# Designing a minibinder against an EF-hand protein from Hexamita inflata

The target is an EF hand domain-containing protein from Hexamita inflata; the sequence shown may be one domain of it. EF-hands are helix-loop-helix motifs, many of which bind calcium.

Target: MKQDIENYRSIFCAIDKDSDGKISSLELQDALQTLEVDIQIDTIAGMIDLVDRDHDAHLNLKEFIHFLYICENGRIDDYKSILFLASDDNYSMVINKQRFQYIMQKINLTMDDEEVLQTFKQYADKDDDTMSYDVFLEIVDEMERNK

Starting binder: MKMTEEERERRERKRELKREIFKLELNIGRLAILIFLEKRLGRKGGEVDEELIEEYKKKIKELEAEKKKAKEELEKL

Co-folded model of the target and the binder:
């Protein structure tokens, strides 16, 4: 087993005070506060929401590892990087149509659902119906400039 | 100039501010997690990089100030 995964598992177990295999926003906030890192609970809940695939407002171990990956690999001043990596839970560096729609909803641009779907069709790879990381970043930058 | 033009500009400014607040919250949250990981795990070699932590804390304070300004403007619209 890799040492990084063992370290992350150890952190997860220390945060999961109920030992139910999941951590909540409050448990994560408490862990940060123990190390004198103060953060509002709503901010943490919003970050958990990025990776919460089963929509139970908690992180299991797999989601927690993905969450740490996003934080360590996203660009600090590029929120779109964070949103893409959050959608890419199999670490493929591509996203499908449904993931693109979800991200665009989070960004809250003036585009309706049909405009979002047409944008995806225009720029996605026609053969596998996916959009790459670099294409996504360029397209969202363009859409923000035009709105 | 009609009311609908002024209302359209106000709505677009609200969306812009909401996006800015969202961006700021993600960056603040991410930086907090990076500080936590540095303190908990340290860098390669096992030593905590205190200069990096202070840099992140300073950035968080800047981003929170920007978020406060954006929220105050949004409330006025």
């Amino acid at each position: 087993m890799k040492q990084d995964i063992e370290n992350y598992r150890s952190i997860f177990c220390a945060i999961d005070k109920d030992s139910d295999g999941k951590i909540s926003s409050l448990e994560l906030q408490d862990a940060l506060q123990t190390l004198e890192v103060d953060i509002q609970i709503d901010t943490i809940a919003g970050m958990i929401d990025l990776v919460d695939r089963d929509h139970d407002a908690h992180l299991n171990l797999k989601e927690f590892i993905h969450f740490l990956y996003i934080c360590e690999n996203g660009r600090i001043d590029d929120y779109k990087s964070i949103l893409f990596l959050a959608s890419d839970d199999n670490y493929s560096m591509v996203i499908n149509k449904q993931r693109f729609q979800y991200i665009m909803q989070k960004i809250n641009l003036t585009m309706d659902d049909e405009e979002v779907l047409q944008t995806f069709k225009q720029y996605a790879d026609k053969d596998d119906d996916t959009m790459s990381y670099d294409v996504f970043l360029e397209i969202v930058d363009e859409m923000e400039r035009n709105k | 100039m009609k009311m609908t033009e002024e209302e359209r500009e106000r709505r677009e400014r609200k969306r812009e501010l909401k996006r800015e607040i969202f961006k700021l919250e993600l960056n603040i949250g991410r930086l907090a997690i990076l500080i936590f990981l540095e303190k908990r795990l340290g860098r390669k070699g096992g030593e905590v990089d205190e200069e990096l932590i202070e840099e992140y804390k300073k950035k968080i304070k800047e981003l929170e100030a920007e978020k406060k300004k954006a929220k105050e403007e949004l409330e006025k619209l």

Structures and outcomes alike are computed here, from models of the interface, and nothing has been measured in an experiment.

## The site and the starting design

The target offers a largely nonpolar surface built from several helices: Ile11, Ile15, Leu28, Leu32, Leu35, Met47, Leu50, Phe67, Leu68, Cys71 and Ile82 all contribute. Around it lie more polar features, including Asp42, Thr43, Glu72, Asp77 and the loop at Gly74 and Arg75.

The binder is a 77-residue minibinder. Its long first helix supplies the modelled interface. Phe22, Leu26, Ile33, Phe36, Leu37 and Leu41 face nonpolar target residues, Lys23 pairs with the target's Glu144, and Arg30 reaches the backbone of Cys71, Gly74 and Arg75. The second helix lies mostly outside the contact.

Each round starts from the best design so far.

## Round 1: N27W

Binder residue 27 sits in the first helix, beside the target's Ile76, Asp77 and Ile82. The original Asn makes only loose contact with them. This edit replaces it with a large aromatic side chain.

Predicted binding is weaker, so Asn27 stays. Trp27 does gain contact with Ile76 and Asp77, and its side chain hydrogen-bonds to the backbone of Ile76. The contacts therefore don't explain the loss.

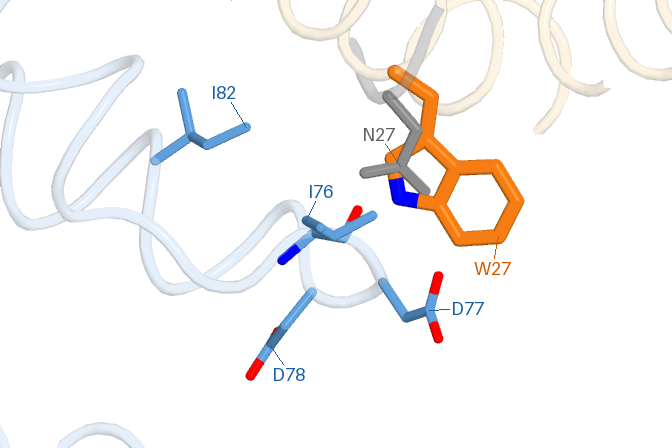
N27W, with the old side chain in gray, the new one in orange and target residues Ile76, Asp77, Asp78 and Ile82 in blue. In every panel, a dashed line is a polar contact in that particular model; the description keeps to bonds found in a majority of the models.

## Round 2: G29V

Gly29, in the middle of the first helix, lies near the target's Ile39, Thr43 and Met47 with no side chain to fill the space. The edit adds a branched, nonpolar one.

The design is predicted to bind far worse, and Gly29 is kept. The model no longer gives a trustworthy placement, so new contacts can't be read. Valine's extra bulk may not fit here while its neighbours are unchanged.

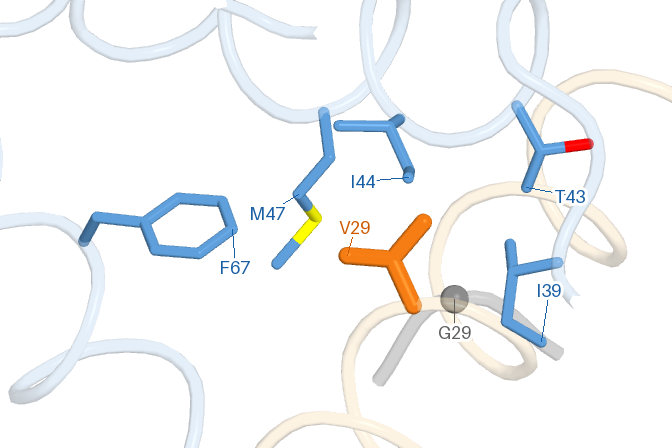
G29V beside target residues Ile39, Thr43, Ile44, Met47 and Phe67.

## Round 3: K23I, A32Y and R40D

All three edits fall in the first helix. Lys23 touches Tyr79 and forms a salt bridge with Glu144; Ala32 rests against Ile39; Arg40 lies over Ile11 and Leu35.

Computed binding goes down sharply, and none of the edits is kept. Ile23 still meets Tyr79 but cannot pair with Glu144. Tyr32 adds contact with Val37, while Asp40 is left with only a weak approach to Ile11 and Leu35. The lost salt bridge may contribute, but the three effects can't be separated.

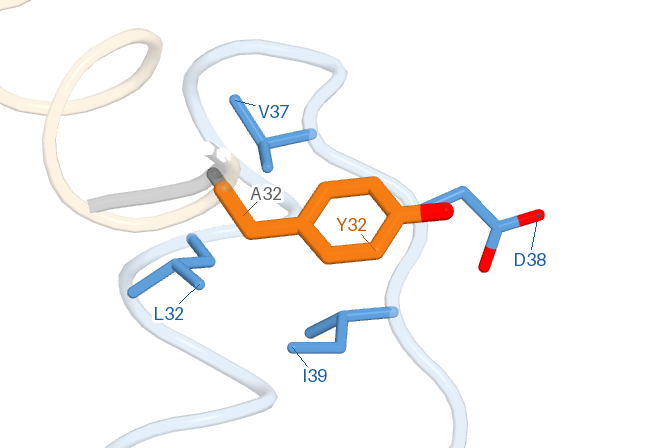
A32Y beside target residues Leu32, Val37, Asp38 and Ile39.

## Round 4: R19Q, L26A and K59Q

Arg19 touches Ile107, Asn108 and Leu109, and Leu26 covers Tyr79 and Leu83. Lys59, on the second helix, comes loosely near Asp77. The edits shorten or neutralize all three.

This version ranks lower, and the best design so far is unchanged. The whole binder shifts in the model. Gln19 now meets Tyr79 and hydrogen-bonds to the backbone of Lys106, Ala26 reaches Ile82, and Gln59 has no lasting contact. Lys23 also loses its salt bridge. Ala26's smaller nonpolar surface is one plausible cost among several.

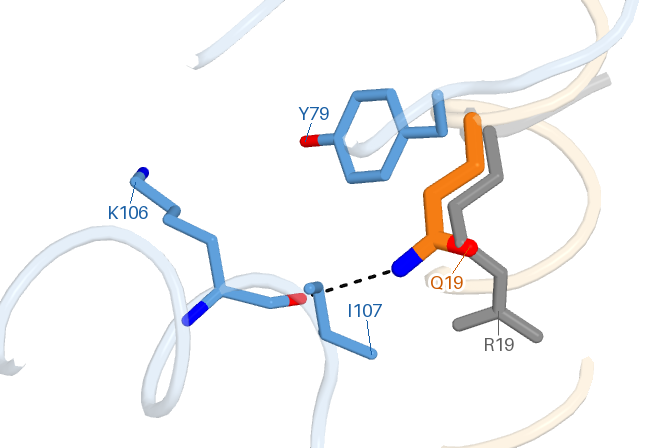
R19Q, with the old binder laid onto the new pose, beside target residues Tyr79, Lys106 and Ile107.

## Round 5: E5P, N27I and G29V

Glu5, near the start of the first helix, has no lasting contact with the target. Asn27 and Gly29 are the loosely placed residues met earlier, near Asp77 and Met47 respectively.

Predicted binding is much weaker, and all three edits are dropped. Ile27 touches Asp77, and Val29 now reaches Thr43 and Met47, yet Phe22 and Leu26 both lose Tyr79. Proline generally disfavors the interior of a helix, which may matter at position 5, but the round can't isolate it.

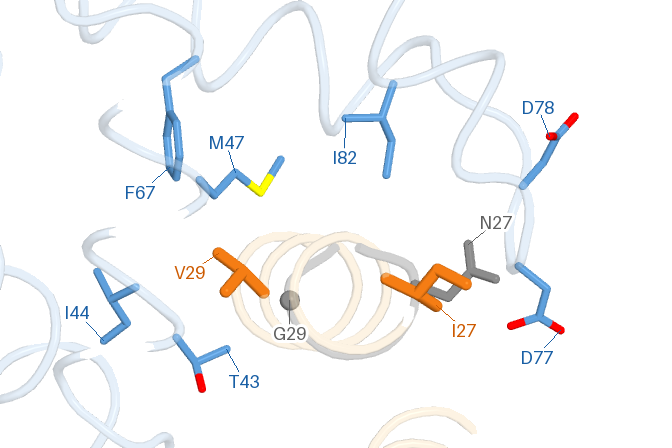
G29V and N27I beside target residues Thr43, Ile44, Met47, Phe67, Asp77, Asp78 and Ile82.

## Round 6: K18E, R19K and I33A

Lys18 has no lasting target contact, while Arg19 touches Ile107, Asn108 and Leu109. Ile33 is more central, set against Leu32, Phe67 and Cys71.

The combination ranks far lower and is not kept. Its modelled placement is too uncertain to yield contacts for any of the new residues. Cutting Ile33 back to Ala removes nonpolar surface, a likely handicap in this greasy part of the site, though the other two edits may share the blame.

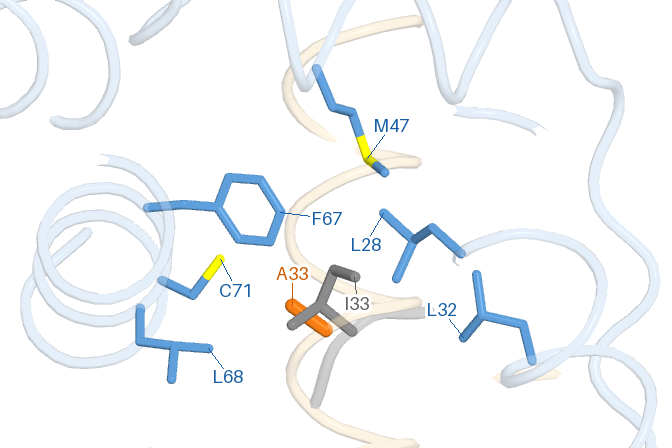
I33A beside target residues Leu28, Leu32, Met47, Phe67, Leu68 and Cys71.

## Round 7: R30V

Arg30 is the starting design's main polar anchor. Its side chain hydrogen-bonds to the backbone of Cys71, Gly74 and Arg75, and it also touches Ile76 and Ile82. This single edit makes the position nonpolar.

The predicted loss is large, and Arg30 stays. Val30 keeps contact with Cys71 and Ile82 only. Its side chain cannot hydrogen-bond, so those backbone groups probably lose partners that nonpolar contact doesn't replace.

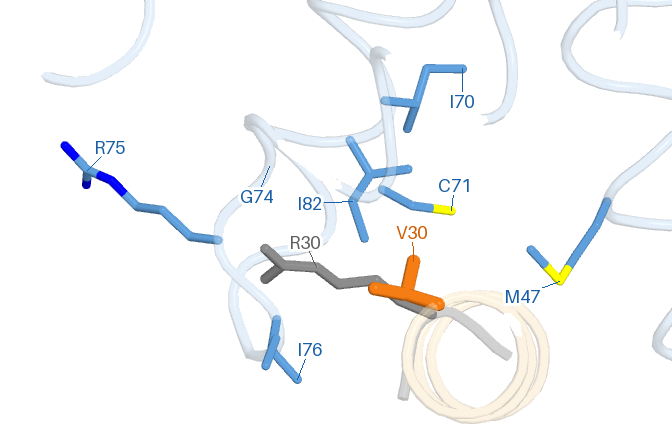
R30V beside target residues Met47, Ile70, Cys71, Gly74, Arg75, Ile76 and Ile82.

## Round 8: E12K

Glu12 sits toward the start of the first helix, at the edge of the interface, with slight contact to Thr110 and Lys147. The edit reverses its charge.

Computed binding is about the same, and Glu12 is retained. Lys12 has no lasting target contact, and Arg30 gives up its touch on Ile76 and Ile82. A positive residue has no obvious attraction to Lys147, but the original contact is so slight that little seems to depend on it.

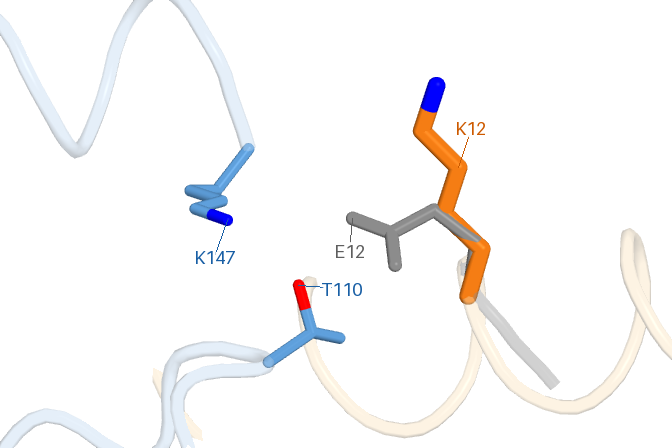
E12K beside target residues Thr110 and Lys147.

## Round 9: E12R, L37E and K39M

Glu12 is again the peripheral residue near Thr110 and Lys147. Leu37 sits against Leu68 and Glu72, and Lys39 touches Leu35 while its side chain hydrogen-bonds to that residue's backbone.

The design is predicted to bind far worse, so the best design so far carries on without these edits. No dependable placement comes out of the model. Glu37 would put a negative charge where Leu37 met nonpolar Leu68 and negative Glu72, a plausible problem, but the round doesn't single it out.

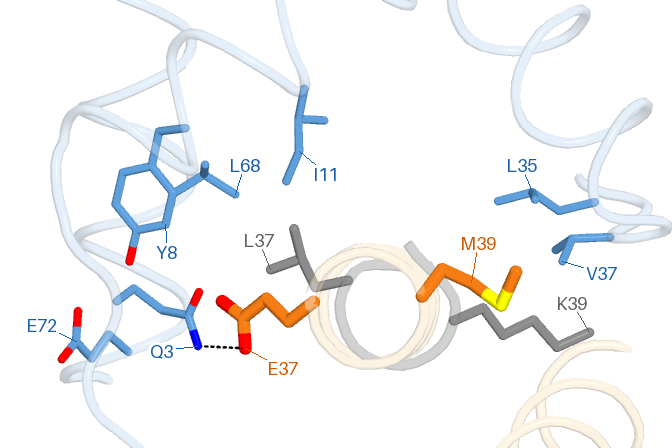
L37E and K39M beside target residues Gln3, Tyr8, Ile11, Leu35, Val37, Leu68 and Glu72.

## Round 10: N27F, G29V and R30Q

These edits change three near-neighbours on the first helix: Asn27, loosely near Ile76, Asp77 and Ile82; Gly29, near Ile39, Thr43 and Met47; and Arg30, with its hydrogen bonds to the backbone of Cys71, Gly74 and Arg75.

Predicted binding is stronger, and all three edits are carried forward. Phe27 meets Asp77, Asp78 and Tyr79. Val29 reaches Thr43, Met47 and Phe67. Gln30 keeps side-chain hydrogen bonds to the backbone of Cys71 and Gly74, but not Arg75. The added nonpolar contact probably helps while Gln30 preserves much of the polar anchor. Only the set is shown to work: G29V alone did badly.

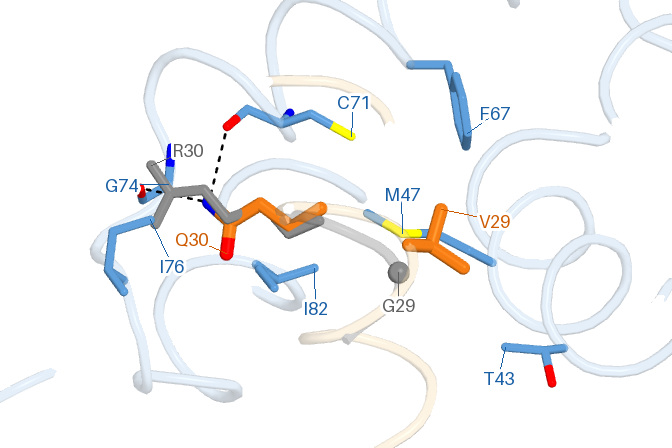
R30Q and G29V beside target residues Thr43, Met47, Phe67, Cys71, Gly74, Ile76 and Ile82.

## Round 11: F22Y, I28K and L34Y

On the updated design, Phe22 touches Leu83 and Ile28 touches Ile39, while Leu34 lies loosely near Cys71, Glu72 and Ile76. Each edit makes its position more polar.

Computed binding drops a long way, and the edits are discarded. The model finds no reliable pose, so there are no new contacts to compare. Lys28 puts a charge where a nonpolar side chain met Ile39, which may be unfavorable, but any of the three could be responsible.

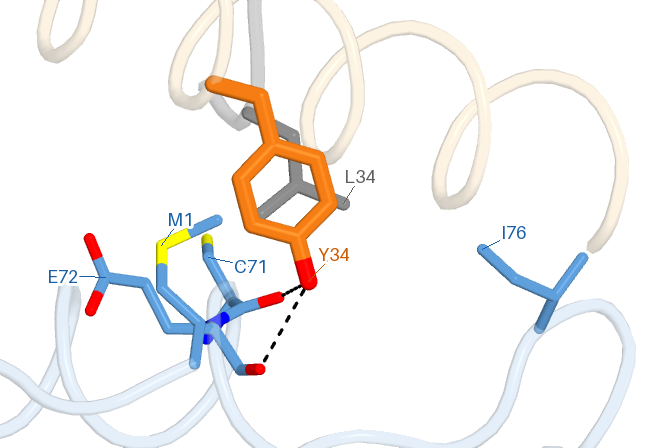
L34Y beside target residues Met1, Cys71, Glu72 and Ile76.

## Round 12: K59R

Lys59 is on the second helix, where it now forms a salt bridge with the target's Asp77. The edit exchanges one positive side chain for another.

The new version ranks higher and becomes the best design so far, with R59 joining F27, V29 and Q30. Arg59 keeps the salt bridge with Asp77. Nearby in the first helix, Phe22 gains Gly46, and Leu26 gains Leu50 and Tyr79. Arginine's larger charged group may suit Asp77 better, though the salt bridge is present in both versions.

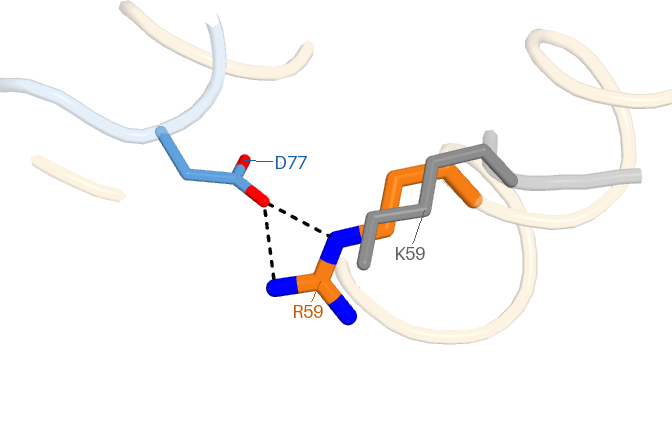
K59R beside target residue Asp77.

## Round 13: I33V, K44S and L63H

Ile33 rests on Leu28, Phe67 and Cys71. Lys44, in the loop between the helices, has no lasting contact, and Leu63 on the second helix only approaches Asp77.

Predicted binding hardly changes, and the previous residues stay. Val33 holds Phe67 and Cys71, exchanging Leu28 for Leu32. Ser44 remains without lasting contact, while His63 hydrogen-bonds to Asp77. Valine is still branched and nonpolar, which may be why the core tolerates it, though offsetting effects among the edits are possible.

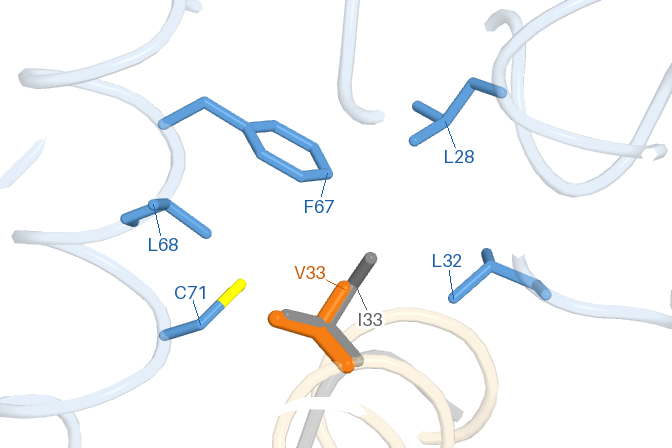
I33V beside target residues Leu28, Leu32, Phe67, Leu68 and Cys71.

## Round 14: E25Q

Glu25, on the first helix, touches Thr43 but also places its negative charge close to the target's Asp42. The edit removes that charge and keeps the side chain's length.

The two versions rank about level, so Glu25 remains. Gln25 still touches Thr43, and the like-charge approach is gone. Relieving it brings no clear predicted gain, perhaps because the repulsion is weak at this edge of the site.

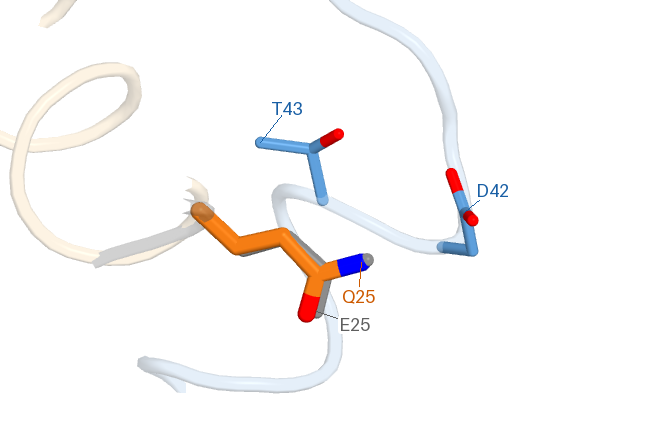
E25Q beside target residues Asp42 and Thr43.

## Round 15: L26F, L34I and L37F

Leu26 is well buried against Met47, Leu50, Tyr79 and Ile82. Leu34 touches Glu72, and Leu37 lies against Leu68 and Glu72. All three edits stay nonpolar but alter shape or size.

The design is predicted to bind far worse, and the leucines are kept. Phe26 gains Ile70 but loses Tyr79; Ile34 comes only loosely near Cys71 and Ile76; Phe37 adds Tyr8 and Ile11. Meanwhile Phe36 loses Ala31 and Leu32. The larger rings may disturb neighbouring contacts, but the round can't assign the loss to one edit.

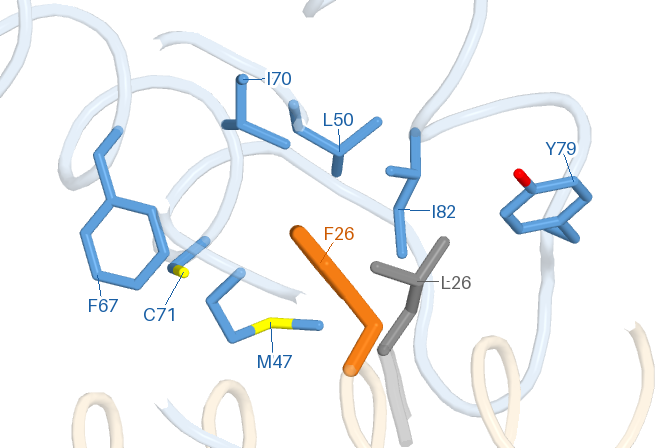
L26F beside target residues Met47, Leu50, Phe67, Ile70, Cys71, Tyr79 and Ile82.

## Round 16: L63H

This edit from the earlier trio now stands alone. Leu63 faces Asp77 from the second helix with little real contact.

There is no clear predicted change, and Leu63 stays. His63 again hydrogen-bonds to Asp77, and Arg59 picks up contact with Ile76. Since Arg59 already pairs with Asp77, a second polar partner may add little.

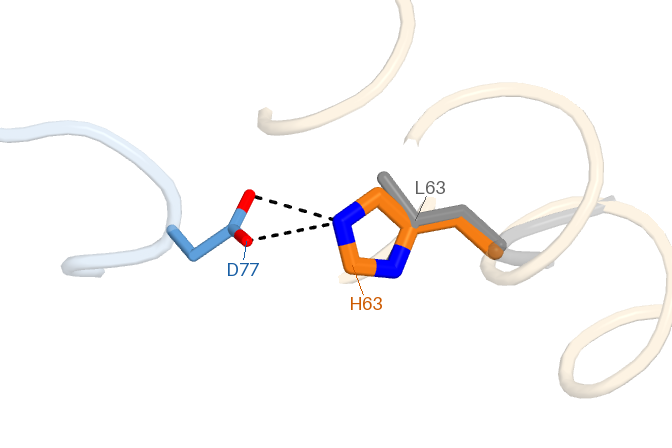
L63H beside target residue Asp77.

## Round 17: E25D

Glu25 returns, touching Thr43 and lying close to Asp42. This edit keeps the negative charge but shortens the side chain.

Computed binding stays about where it was, and Glu25 is retained. Asp25 still touches Thr43, and the close approach to Asp42 disappears. The shorter reach may ease the repulsion, but as with Gln25, that makes no clear difference to the ranking.

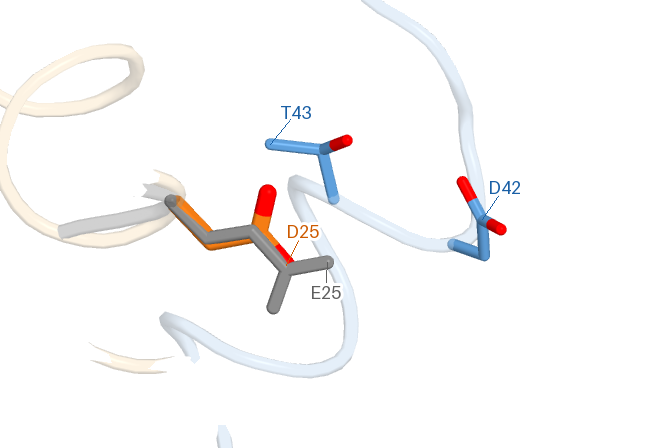
E25D beside target residues Asp42 and Thr43.

## Round 18: F27H, Q30S and K57R

Phe27 covers Asp77, Asp78, Tyr79 and Ile82. Gln30 touches Cys71, and its side chain hydrogen-bonds to the backbone of Cys71 and Gly74. Lys57, on the second helix, lies loosely near Glu36.

Predicted binding is far weaker, and none of these edits is adopted. The placement is unreliable, so the new contacts are unknown. Ser30 is polar but much shorter than Gln30 and may not reach the same backbone groups; His27 also gives up nonpolar surface. Their shares can't be separated.

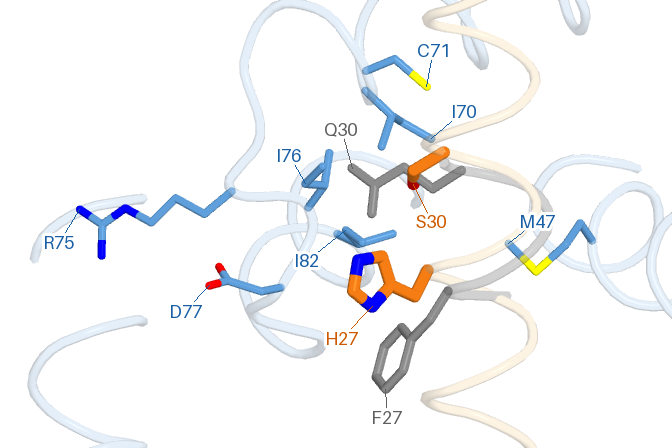
Q30S and F27H beside target residues Met47, Ile70, Cys71, Arg75, Ile76, Asp77 and Ile82.

## Round 19: A32G

Ala32, on the first helix, lies loosely near Leu32, Val37 and Ile39. The edit removes its small side chain.

The result is near level, and Ala32 stays. Gly32 remains near the same three residues, while Phe22 loses Gly46 and Val29 loses Ile39. Alanine contributes so little surface here that its removal may cost little.

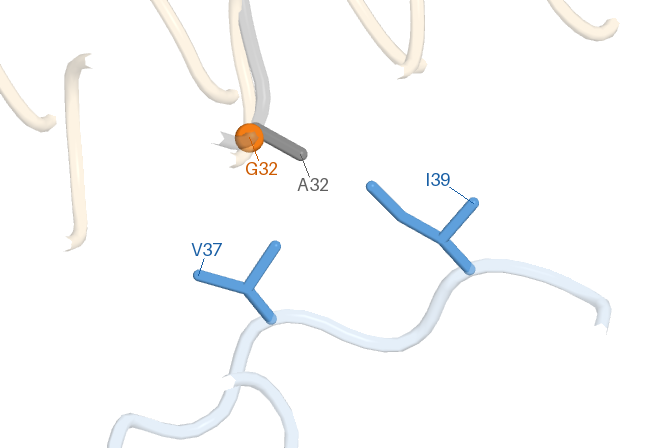
A32G beside target residues Val37 and Ile39.

## The final design

The best design overall is the one reached with K59R. It differs from the start by N27F, G29V, R30Q and K59R, and is predicted to bind better than the start, with a confidently modelled interface.

Final binder: MKMTEEERERRERKRELKREIFKLELFIVQLAILIFLEKRLGRKGGEVDEELIEEYKKRIKELEAEKKKAKEELEKL

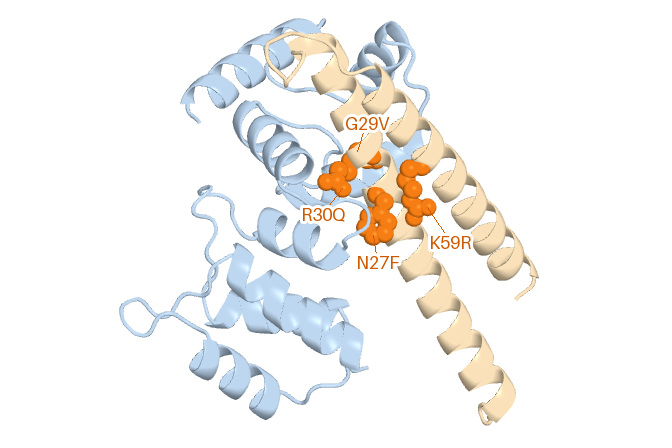
The whole final complex, with the target in pale blue, the binder in pale orange and the side chains that differ from the start as orange spheres.

## What this target wants from a binder

The predictions favor a long helix with a nonpolar face. Leu26, Ile33, Phe36 and Leu37 sit at its heart, against Met47, Leu50, Phe67, Leu68, Cys71 and the Leu32 region. Valine appears tolerable at 33. Sets containing alanine at 26 or 33, phenylalanine at 26 or 37, or glutamate at 37 all fare worse, although none of those edits was tested alone.

Position 30 needs a side chain that is polar and long enough to reach the backbone of Cys71 and Gly74. Arginine and glutamine both do so in the designs that lead. Valine alone is strongly disfavored, and serine appears only in a failing set.

Positions 27 and 29 depend on their surroundings. Phenylalanine at 27 and valine at 29 succeed together with glutamine at 30, whereas valine alone on the starting design is predicted to be costly. They are best treated as a set.

Near Asp77, a positive residue at 59 is favored, with arginine ahead of lysine. Positions 25, 32 and 63 tolerate the small changes tried singly, so they offer little predicted gain. The main things to avoid are losing the polar anchor at 30, placing charge against the nonpolar surface, and assuming that an added contact or hydrogen bond will by itself improve predicted binding.